The target is a SPOR domain-containing protein from a Gammaproteobacteria bacterium.

Target sequence: MVGLPSGWVVRVGVFQIPENAKKRRSLLDENGFNVNLEETKLNGKTAIRVFLGPFSTEEEAERMKARAVMVTNDKAFVARYP

Starting antibody Fv, numbered sequentially along each chain: VH: QVQLVQSGAEVKKPGSSVKVSCKASGGTRNILRTSWVRQAPGQGLEWMGWIAPLTGKKNYAQKFQGRVIITADESSNTAYMELNSLKSEDTAVYYCAKKQVERDSKGLPIILGGFGIWGQGTMVTVSS VL: DIVLTQTPLSLPVSLGDQASISCRSSQSLVDIDGDTQLHWYLQKPGQSPKLLIYKASDRASGVPDRFSGSGSGTDFTLKISRVEAEDLGVYFCSQDLNYRQLTFGAGTKLELK

Computed backbone of the complex, before any changes:
């Protein structure tokens, strides 16, 4: 996303149905995470990626990943941003 | 089903402090942002602040900046609200509240909106 | 701060009446996702508030269908199609847009004539 600093993010889902991305954002925002959405592609179709951060270190992102998984009960992945 | 149980009523003198506890029980999953709301006798509801324990984030209502301290202890599933420099106008019932969590069709937790879970309230009386 | 103005402040009714309560916001309550962050509560004497309606129009679990919420943007209405004795109490609207400064309306007391 334009305007976000580089760093480490926690990807917490990619959704083709916008309502599901909104539900994911709402759940994580309720827990105080800094939640961002960006447009992407999934199997050639428009989708919405939901991610946390950026965080300044990979170690911080890994800790936040663990906490996010506790909340979502779903997979999450640490990645570079952009 | 999550229940919020608050500490008992308190009588305080002006200038002192009070610390009210709010323990979540009956399900520890999704110990979410806890908000504190007060209600003076015969008056409306007034939000004081919240804490998000998983991330450590807090936010206070401007009216209470400098007087309120909201904390949480994840190990005991308990949130606390401390109000300092008490005045007679701080006499109120103090509530903790959380949003309700439900499951979607895949069994994953989602937030509905609004405060669906409230503590029983803690009466704090400030008098000489 | 977002100000919520409720009208009326007192609403005398007979059982079986339709009741309508207004909440007006000083700013739009539509968030970035298009959800309206306006909620309604009922507080009975000596009790904690109880959530009735969230996101302007969605009924909370266990709330009878005689309660309905409507509106968008800045103007919102809570309707009770046929008032029952258990519906008496004080109704509050509330907003939590962006989690910065949550606010409540002043309340509307629904009471018997």
């Amino acid at each position: 996303m334009v305007g976000l600093p580089s760093g480490w993010v926690v990807r917490v889902g990619v959704f083709q149905i916008p309502e599901n991305a909104k539900k994911r954002r709402s759940l994580l925002d309720e827990n105080g995470f800094n939640v961002n959405l960006e447009e992407t592609k999934l199997n050639g179709k428009t989708a919405i990626r939901v991610f946390l951060g950026p965080f300044s270190t990979e170690e911080e992102a890994e800790r936040m990943k663990a906490r996010a998984v506790m909340v979502t009960n779903d997979k999450a992945f640490v990645a570079r941003y952009p | 089903q999550v229940q919020l149980v608050q500490s008992g009523a308190e009588v305080k003198k002006p200038g002192s402090s009070v610390k009210v506890s709010c323990k979540a029980s009956g399900g520890t999953r999704n110990i979410l942002r806890t908000s504190w709301v007060r209600q003076a006798p015969g008056q409306g509801l007034e939000w004081m602040g919240w804490i998000a324990p998983l991330t450590g984030k807090k936010n206070y209502a401007q009216k209470f900046q400098g007087r309120v301290i909201i904390t949480a202890d994840e190990s005991s599933n308990t949130a606390y609200m401390e109000l300092n420099s008490l005045k007679s106008e701080d006499t109120a019932v103090y509530y903790c509240a959380k949003k309700q969590v439900e499951r979607d069709s895949k069994g994953l937790p989602i937030i509905l909106g609004g405060f669906g879970i409230w503590g029983q309230g803690t009466m704090v009386t400030v008098s000489s | 701060d977002i100000v919520l103005t409720q009208t009326p402040l007192s609403l005398p009714v007979s059982l079986g009446d339709q009741a309508s309560i207004s909440c007006r916001s000083s700013q739009s309550l539509v968030d970035i996702d298009g959800d309206t962050q306006l909620h309604w509560y009922l507080q009975k004497p000596g009790q904690s508030p109880k959530l009735l309606i969230y996101k302007a129009s969605d009924r909370a679990s266990g709330v009878p269908d005689r309660f309905s919420g409507s509106g968008s943007g800045t103007d919102f209405t809570l309707k009770i199609s046929r008032v029952e004795a258990e519906d008496l109490g004080v109704y509050f609207c509330s907003q939590d847009l962006n989690y910065r400064q949550l606010t409540f309306g002043a309340g509307t007391k629904l009471e018997l004539k």

All structures and effects described here are computed predictions, not measurements.

In the first round, heavy-chain I111H and light-chain D33E make a far looser predicted partner. Originally, I111 in CDR-H3 lies against target L27 and E30, while D33 in CDR-L1 contacts target K22 and forms a salt bridge with R25. The variant cannot be placed reliably on the target, so the cause is unresolved. The starting design remains the reference.

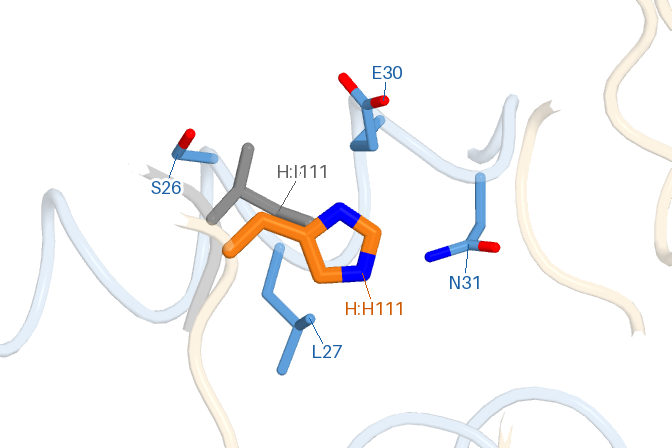
Heavy-chain I111H near target S26, L27, E30 and N31, with the old side chain gray, the new one orange and target residues blue. The close-ups each come from a single predicted structure, whose polar contacts are dashed; the discussion ignores those that don't recur across predictions.

With heavy-chain K99Q in CDR-H3, predicted affinity holds about level. The salt bridge to target E30 becomes a hydrogen bond, suggesting that a neutral donor can serve here. The substitution is not kept.

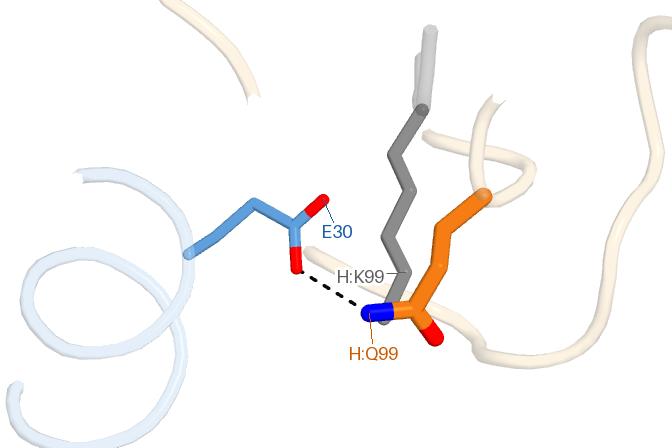
Heavy-chain K99Q beside target E30.

Carrying heavy-chain R33G and T55S, the binder is predicted to be weaker than the reference. Serine preserves the threonine's contacts with target N31, G32 and F33. Glycine, however, gives up the arginine's salt bridge to target E30 and its hydrogen bonds to the D29 and E30 backbone, making it the likelier cause.

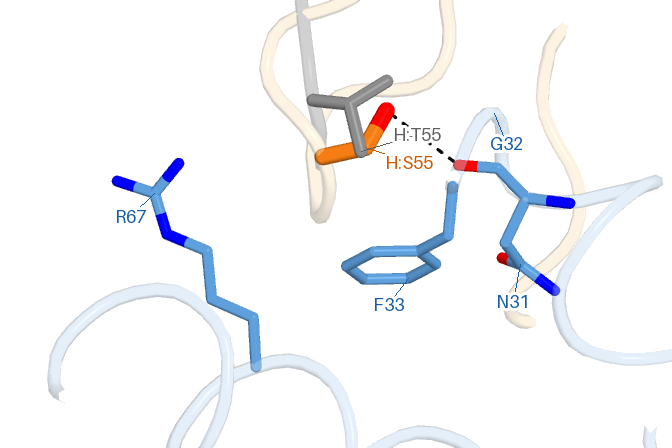
Heavy-chain T55S with target N31, G32, F33 and R67.

Light-chain I32R strengthens predicted binding. Where isoleucine only grazes target R25, arginine lies against it and forms a salt bridge with target D29. The new charge pair apparently outweighs the repulsion between the two arginines. This design becomes the reference.

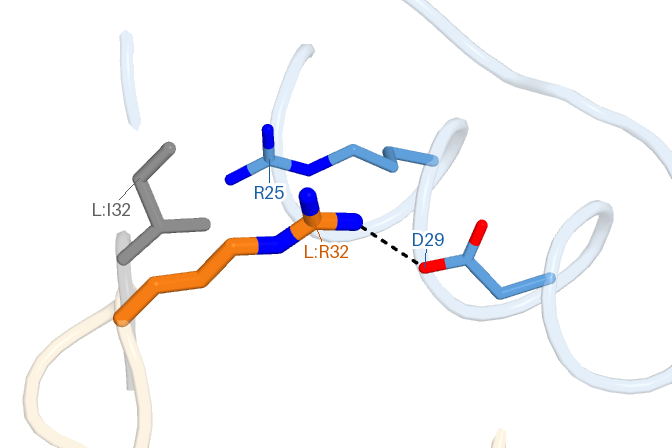
Light-chain I32R with target R25 and D29.

After heavy-chain P109L and I111V, modelled binding moves upward. Leucine keeps the proline's contact with target T72 but not L27, while valine adds target S26 to L27 and E30. Elsewhere in CDR-H3, V101 meets target L27, D104 pairs with target K23, and L108 reaches target F15. The loop seems to settle better as a whole, and both substitutions enter the reference.

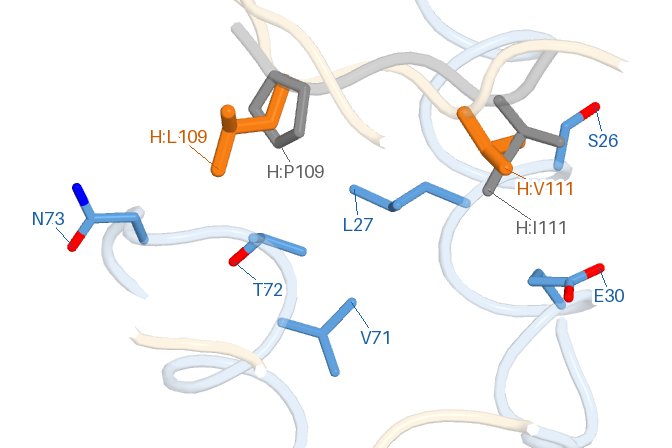
Heavy-chain P109L and I111V with target S26, L27, E30, V71 and T72.

If heavy-chain R29H and V111I are introduced with light-chain R32T and D33F, the target is expected to find a looser partner. Histidine hydrogen-bonds to the target V71 backbone, and isoleucine loses target S26. The light chain forfeits its salt bridges to target D29 and R25, which phenylalanine's packing on K22 and R25 probably cannot replace.

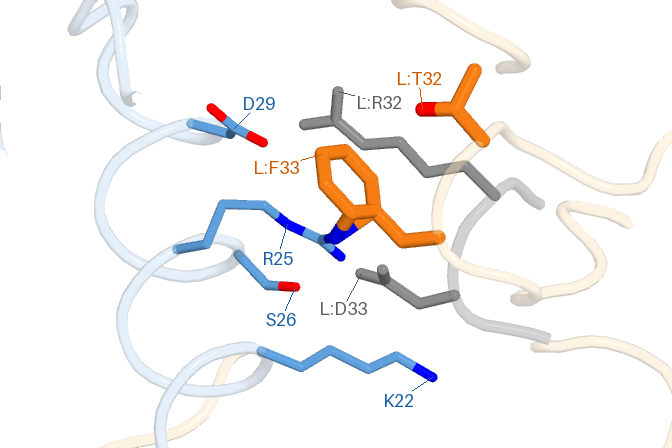
Light-chain D33F and R32T with target K22, R25, S26 and D29.

When heavy-chain R29Y, P53I and L108A accompany light-chain Y99V, predicted affinity falls. The new tyrosine meets target M70 instead of V71, and isoleucine finds no lasting contact. Alanine abandons target F15, N20 and K23, and valine loses D29 and the hydrogen bond to E30. Both may simply be too short.

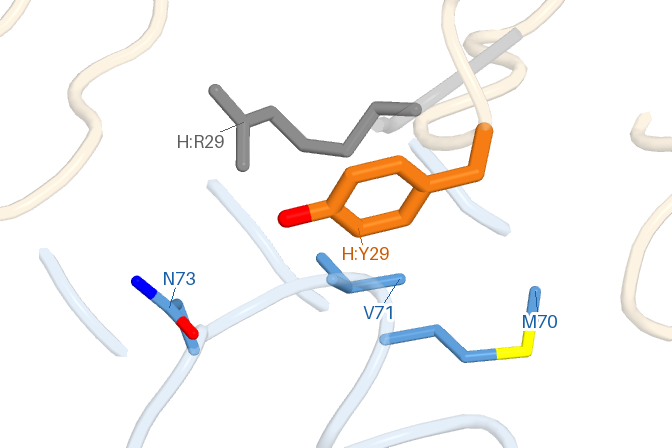
Heavy-chain R29Y near target M70, V71 and N73.

Carrying heavy-chain P53G, D104E and V111R with light-chain R32T, the binder is predicted to be far weaker. Glycine has no lasting contact, and glutamate retains the pairing with target K23. R111 gains a salt bridge to target E30, but heavy-chain R33 loses its own, and threonine gives up target D29. Another cation at E30 may compete with existing partners.

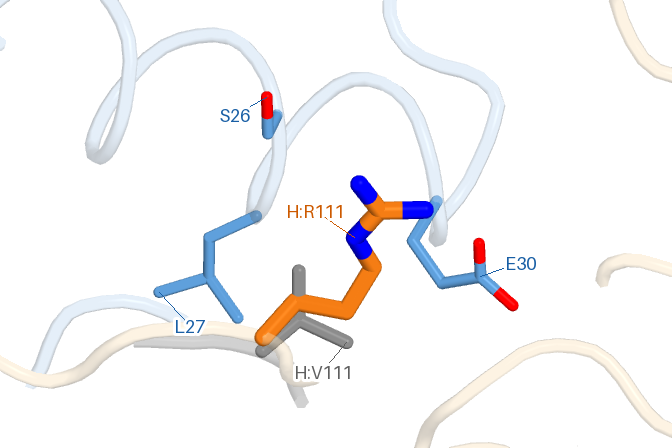
Heavy-chain V111R with target S26, L27 and E30.

Heavy-chain L54I and K106D leave predicted binding essentially unchanged. Isoleucine in CDR-H2 adds target N31, F33 and V71 to the leucine's R67 and M70. Aspartate in CDR-H3 hydrogen-bonds to target N20, where lysine had no stable partner. Heavy-chain V101 loses target L27, and the pair is not adopted.

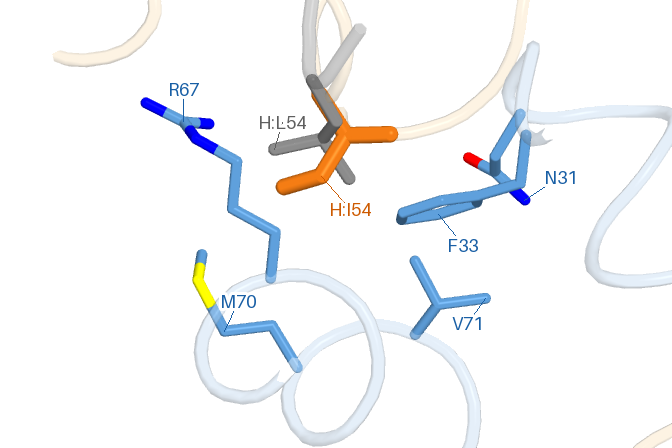
Heavy-chain L54I with target N31, F33, R67, M70 and V71.

With heavy-chain L54I alone, modelled binding moves neither up nor down. The broader packing recurs and the backbone hydrogen bond to target R67 persists. This largely nonpolar patch seems to accept either isomer.

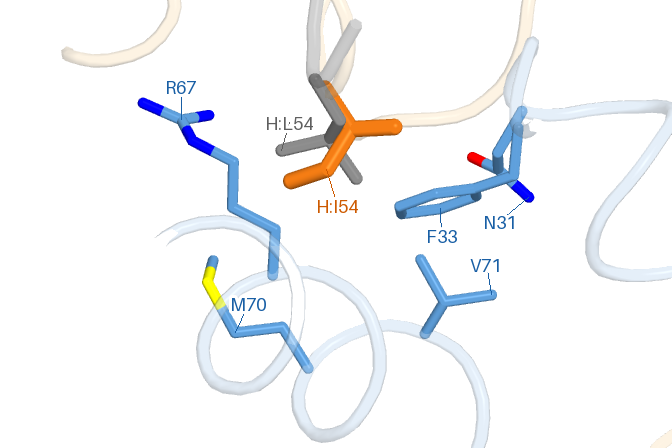
Heavy-chain L54I among target N31, F33, R67, M70 and V71.

If heavy-chain K106D is introduced alone, the target is expected to find a much unchanged partner. The hydrogen bond to target N20 returns, while light-chain Y99 loses its packing against target E30. The new bond may do little more than replace one to water.

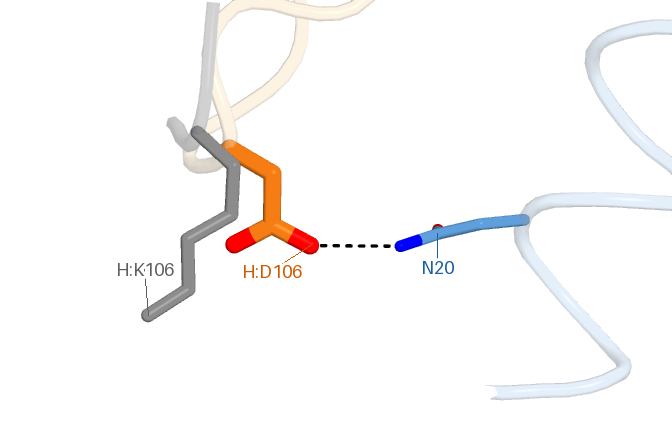
Heavy-chain K106D beside target N20.

With heavy-chain L32G in CDR-H1, predicted affinity stays about the same. Leucine only brushes target N31 and V71, whereas glycine's backbone hydrogen-bonds to N31, and heavy-chain R33 adds backbone bonds to target E30. Lost packing on target M70 and F15 may offset these gains. The reference stands.

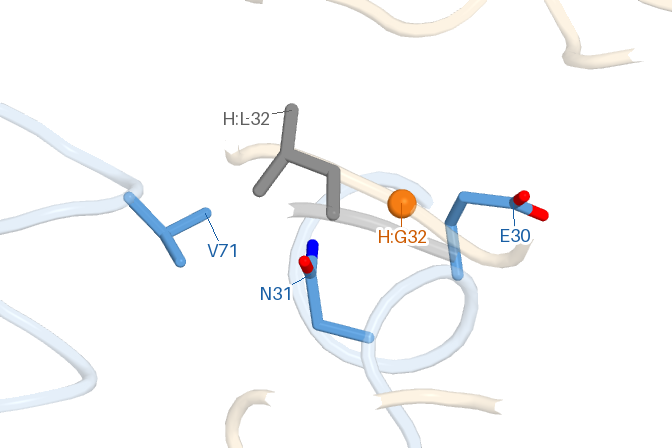
Heavy-chain L32G with target E30, N31 and V71.

Carrying heavy-chain L32I, L54F and I110R with light-chain Y99P, the binder is predicted to be weaker. Isoleucine reaches target E30, and phenylalanine adds target N31 and V71. Arginine, though, puts a positive charge against target K23, and proline removes the tyrosine's contacts with target D29 and E30. Either could explain the decline.

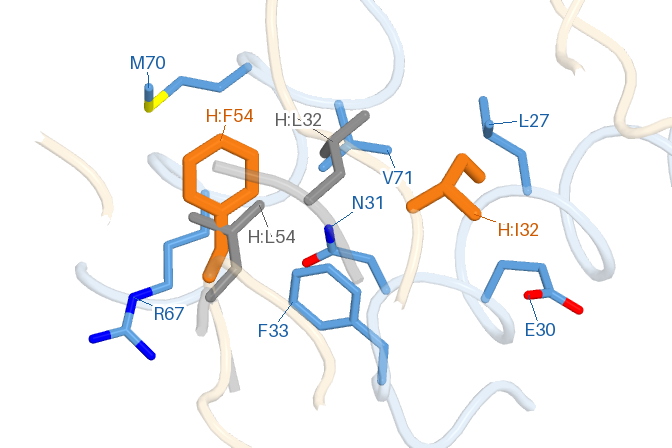
Heavy-chain L54F and L32I with target L27, E30, N31, F33, R67, M70 and V71.

Heavy-chain R33H and T55L with light-chain R32L and Y99L greatly weaken predicted binding. Histidine hydrogen-bonds to target E30 but lacks the salt bridge. The leucines, in order, lose the hydrogen bond to the target N31 backbone, the salt bridge to D29 and the hydrogen bond to E30. Extra packing by heavy-chain L55 on target M64 and R67 appears to be poor compensation.

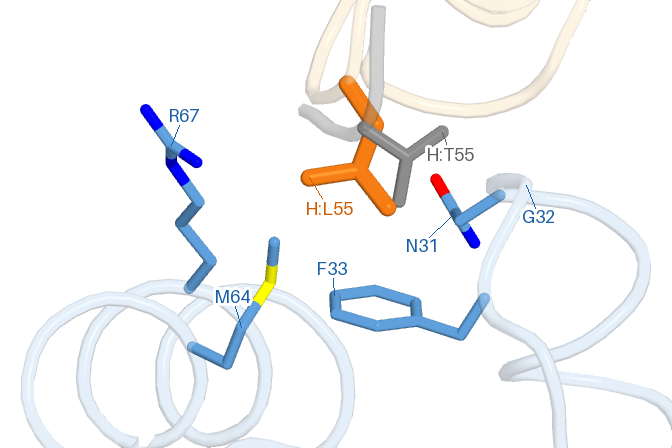
Heavy-chain T55L with target N31, G32, F33, M64 and R67.

After heavy-chain R29K, L32V and K99R with light-chain R32I, modelled binding moves sharply downward. Lysine loses target V71, valine gains contacts with target E30 and N31, and arginine keeps the E30 salt bridge. Isoleucine undoes the earlier gain at target D29, which probably contributes, although the contacts do not clearly explain so large a fall.

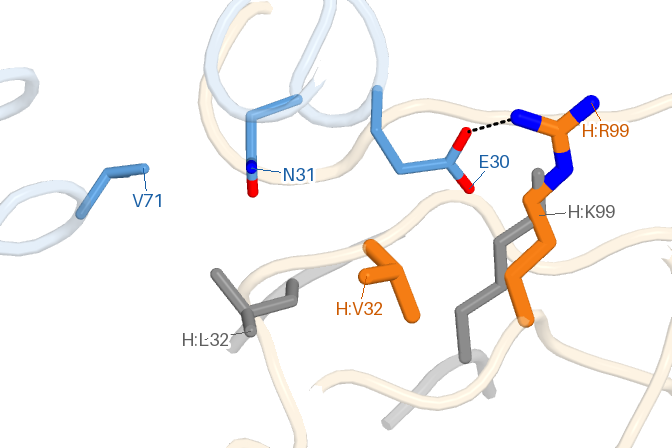
Heavy-chain L32V and K99R with target E30, N31 and V71.

If heavy-chain P53L, L54I, D104L and L108I are introduced, the target is expected to find a far looser partner. L53 makes no lasting contact, and I54 now lacks its backbone bond to target R67. L104 surrenders the salt bridge to target K23, and I108 loses target F15, N20 and K23. Since L54I alone is tolerated, suspicion falls on its companions.

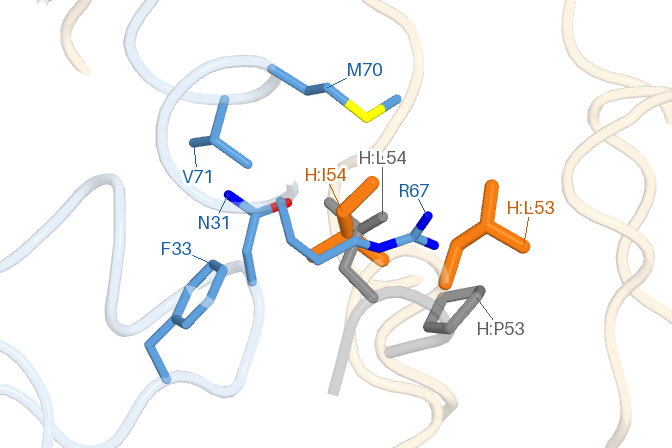
Heavy-chain L54I and P53L with target N31, F33, R67, M70 and V71.

When heavy-chain L32G, L54I, V101F and K106D go in together, predicted affinity rises. G32 and D106 again hydrogen-bond to target N31 and N20, and I54 packs broadly while keeping its bond to target R67. Phenylalanine covers target L27 and E30, where valine reached only L27. The other three substitutions are individually neutral, which points toward V101F, but it is never tested alone and the gain may be cooperative. All four are kept.

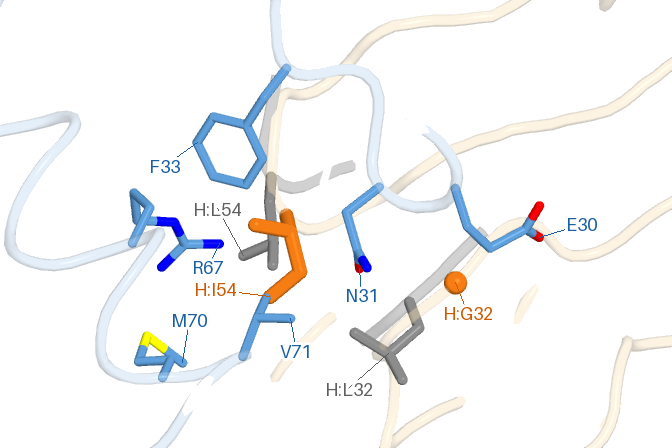
Heavy-chain L54I and L32G with target E30, N31, F33, R67, M70 and V71.

This last design is the best overall, with a confidently modelled interface and far stronger predicted binding than the start. It carries light-chain I32R and heavy-chain L32G, L54I, V101F, K106D, P109L and I111V.

Final sequence: VH: QVQLVQSGAEVKKPGSSVKVSCKASGGTRNIGRTSWVRQAPGQGLEWMGWIAPITGKKNYAQKFQGRVIITADESSNTAYMELNSLKSEDTAVYYCAKKQFERDSDGLLIVLGGFGIWGQGTMVTVSS VL: DIVLTQTPLSLPVSLGDQASISCRSSQSLVDRDGDTQLHWYLQKPGQSPKLLIYKASDRASGVPDRFSGSGSGTDFTLKISRVEAEDLGVYFCSQDLNYRQLTFGAGTKLELK

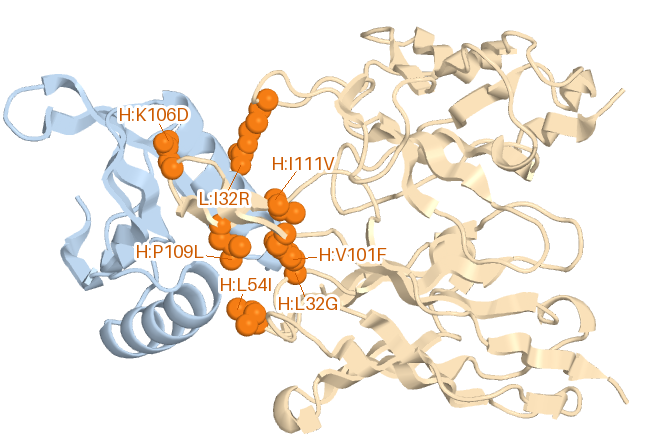
The final complex, with the target pale blue, the binder pale orange and side chains that differ from the start as orange spheres.

The predictions favor a binder that matches the charges along the target helix from N20 to N31. Target E30 is central, engaged by heavy-chain R33, a donor such as lysine or glutamine at heavy-chain 99, and light-chain Y99. Target D29 suits arginine at light-chain 32, the only gain traced to a single substitution. Target R25 and K23 pair with aspartates at light-chain 33 and heavy-chain 104.

Around these polar contacts, the models favor nonpolar packing: heavy-chain F101 and L109 on target L27, heavy-chain V111 on target S26, heavy-chain L108 on target F15, and leucine or isoleucine at heavy-chain 54 near target R67. A small hydroxyl side chain at heavy-chain 55 maintains the bond to the target N31 backbone.

Designs fare worse when they remove heavy-chain R33 or L108, replace light-chain R32 or Y99, or put histidine or arginine at heavy-chain 111. These warnings come from combined substitutions, so individual blame is uncertain, but they argue against trading matched charges and hydrogen bonds for extra packing.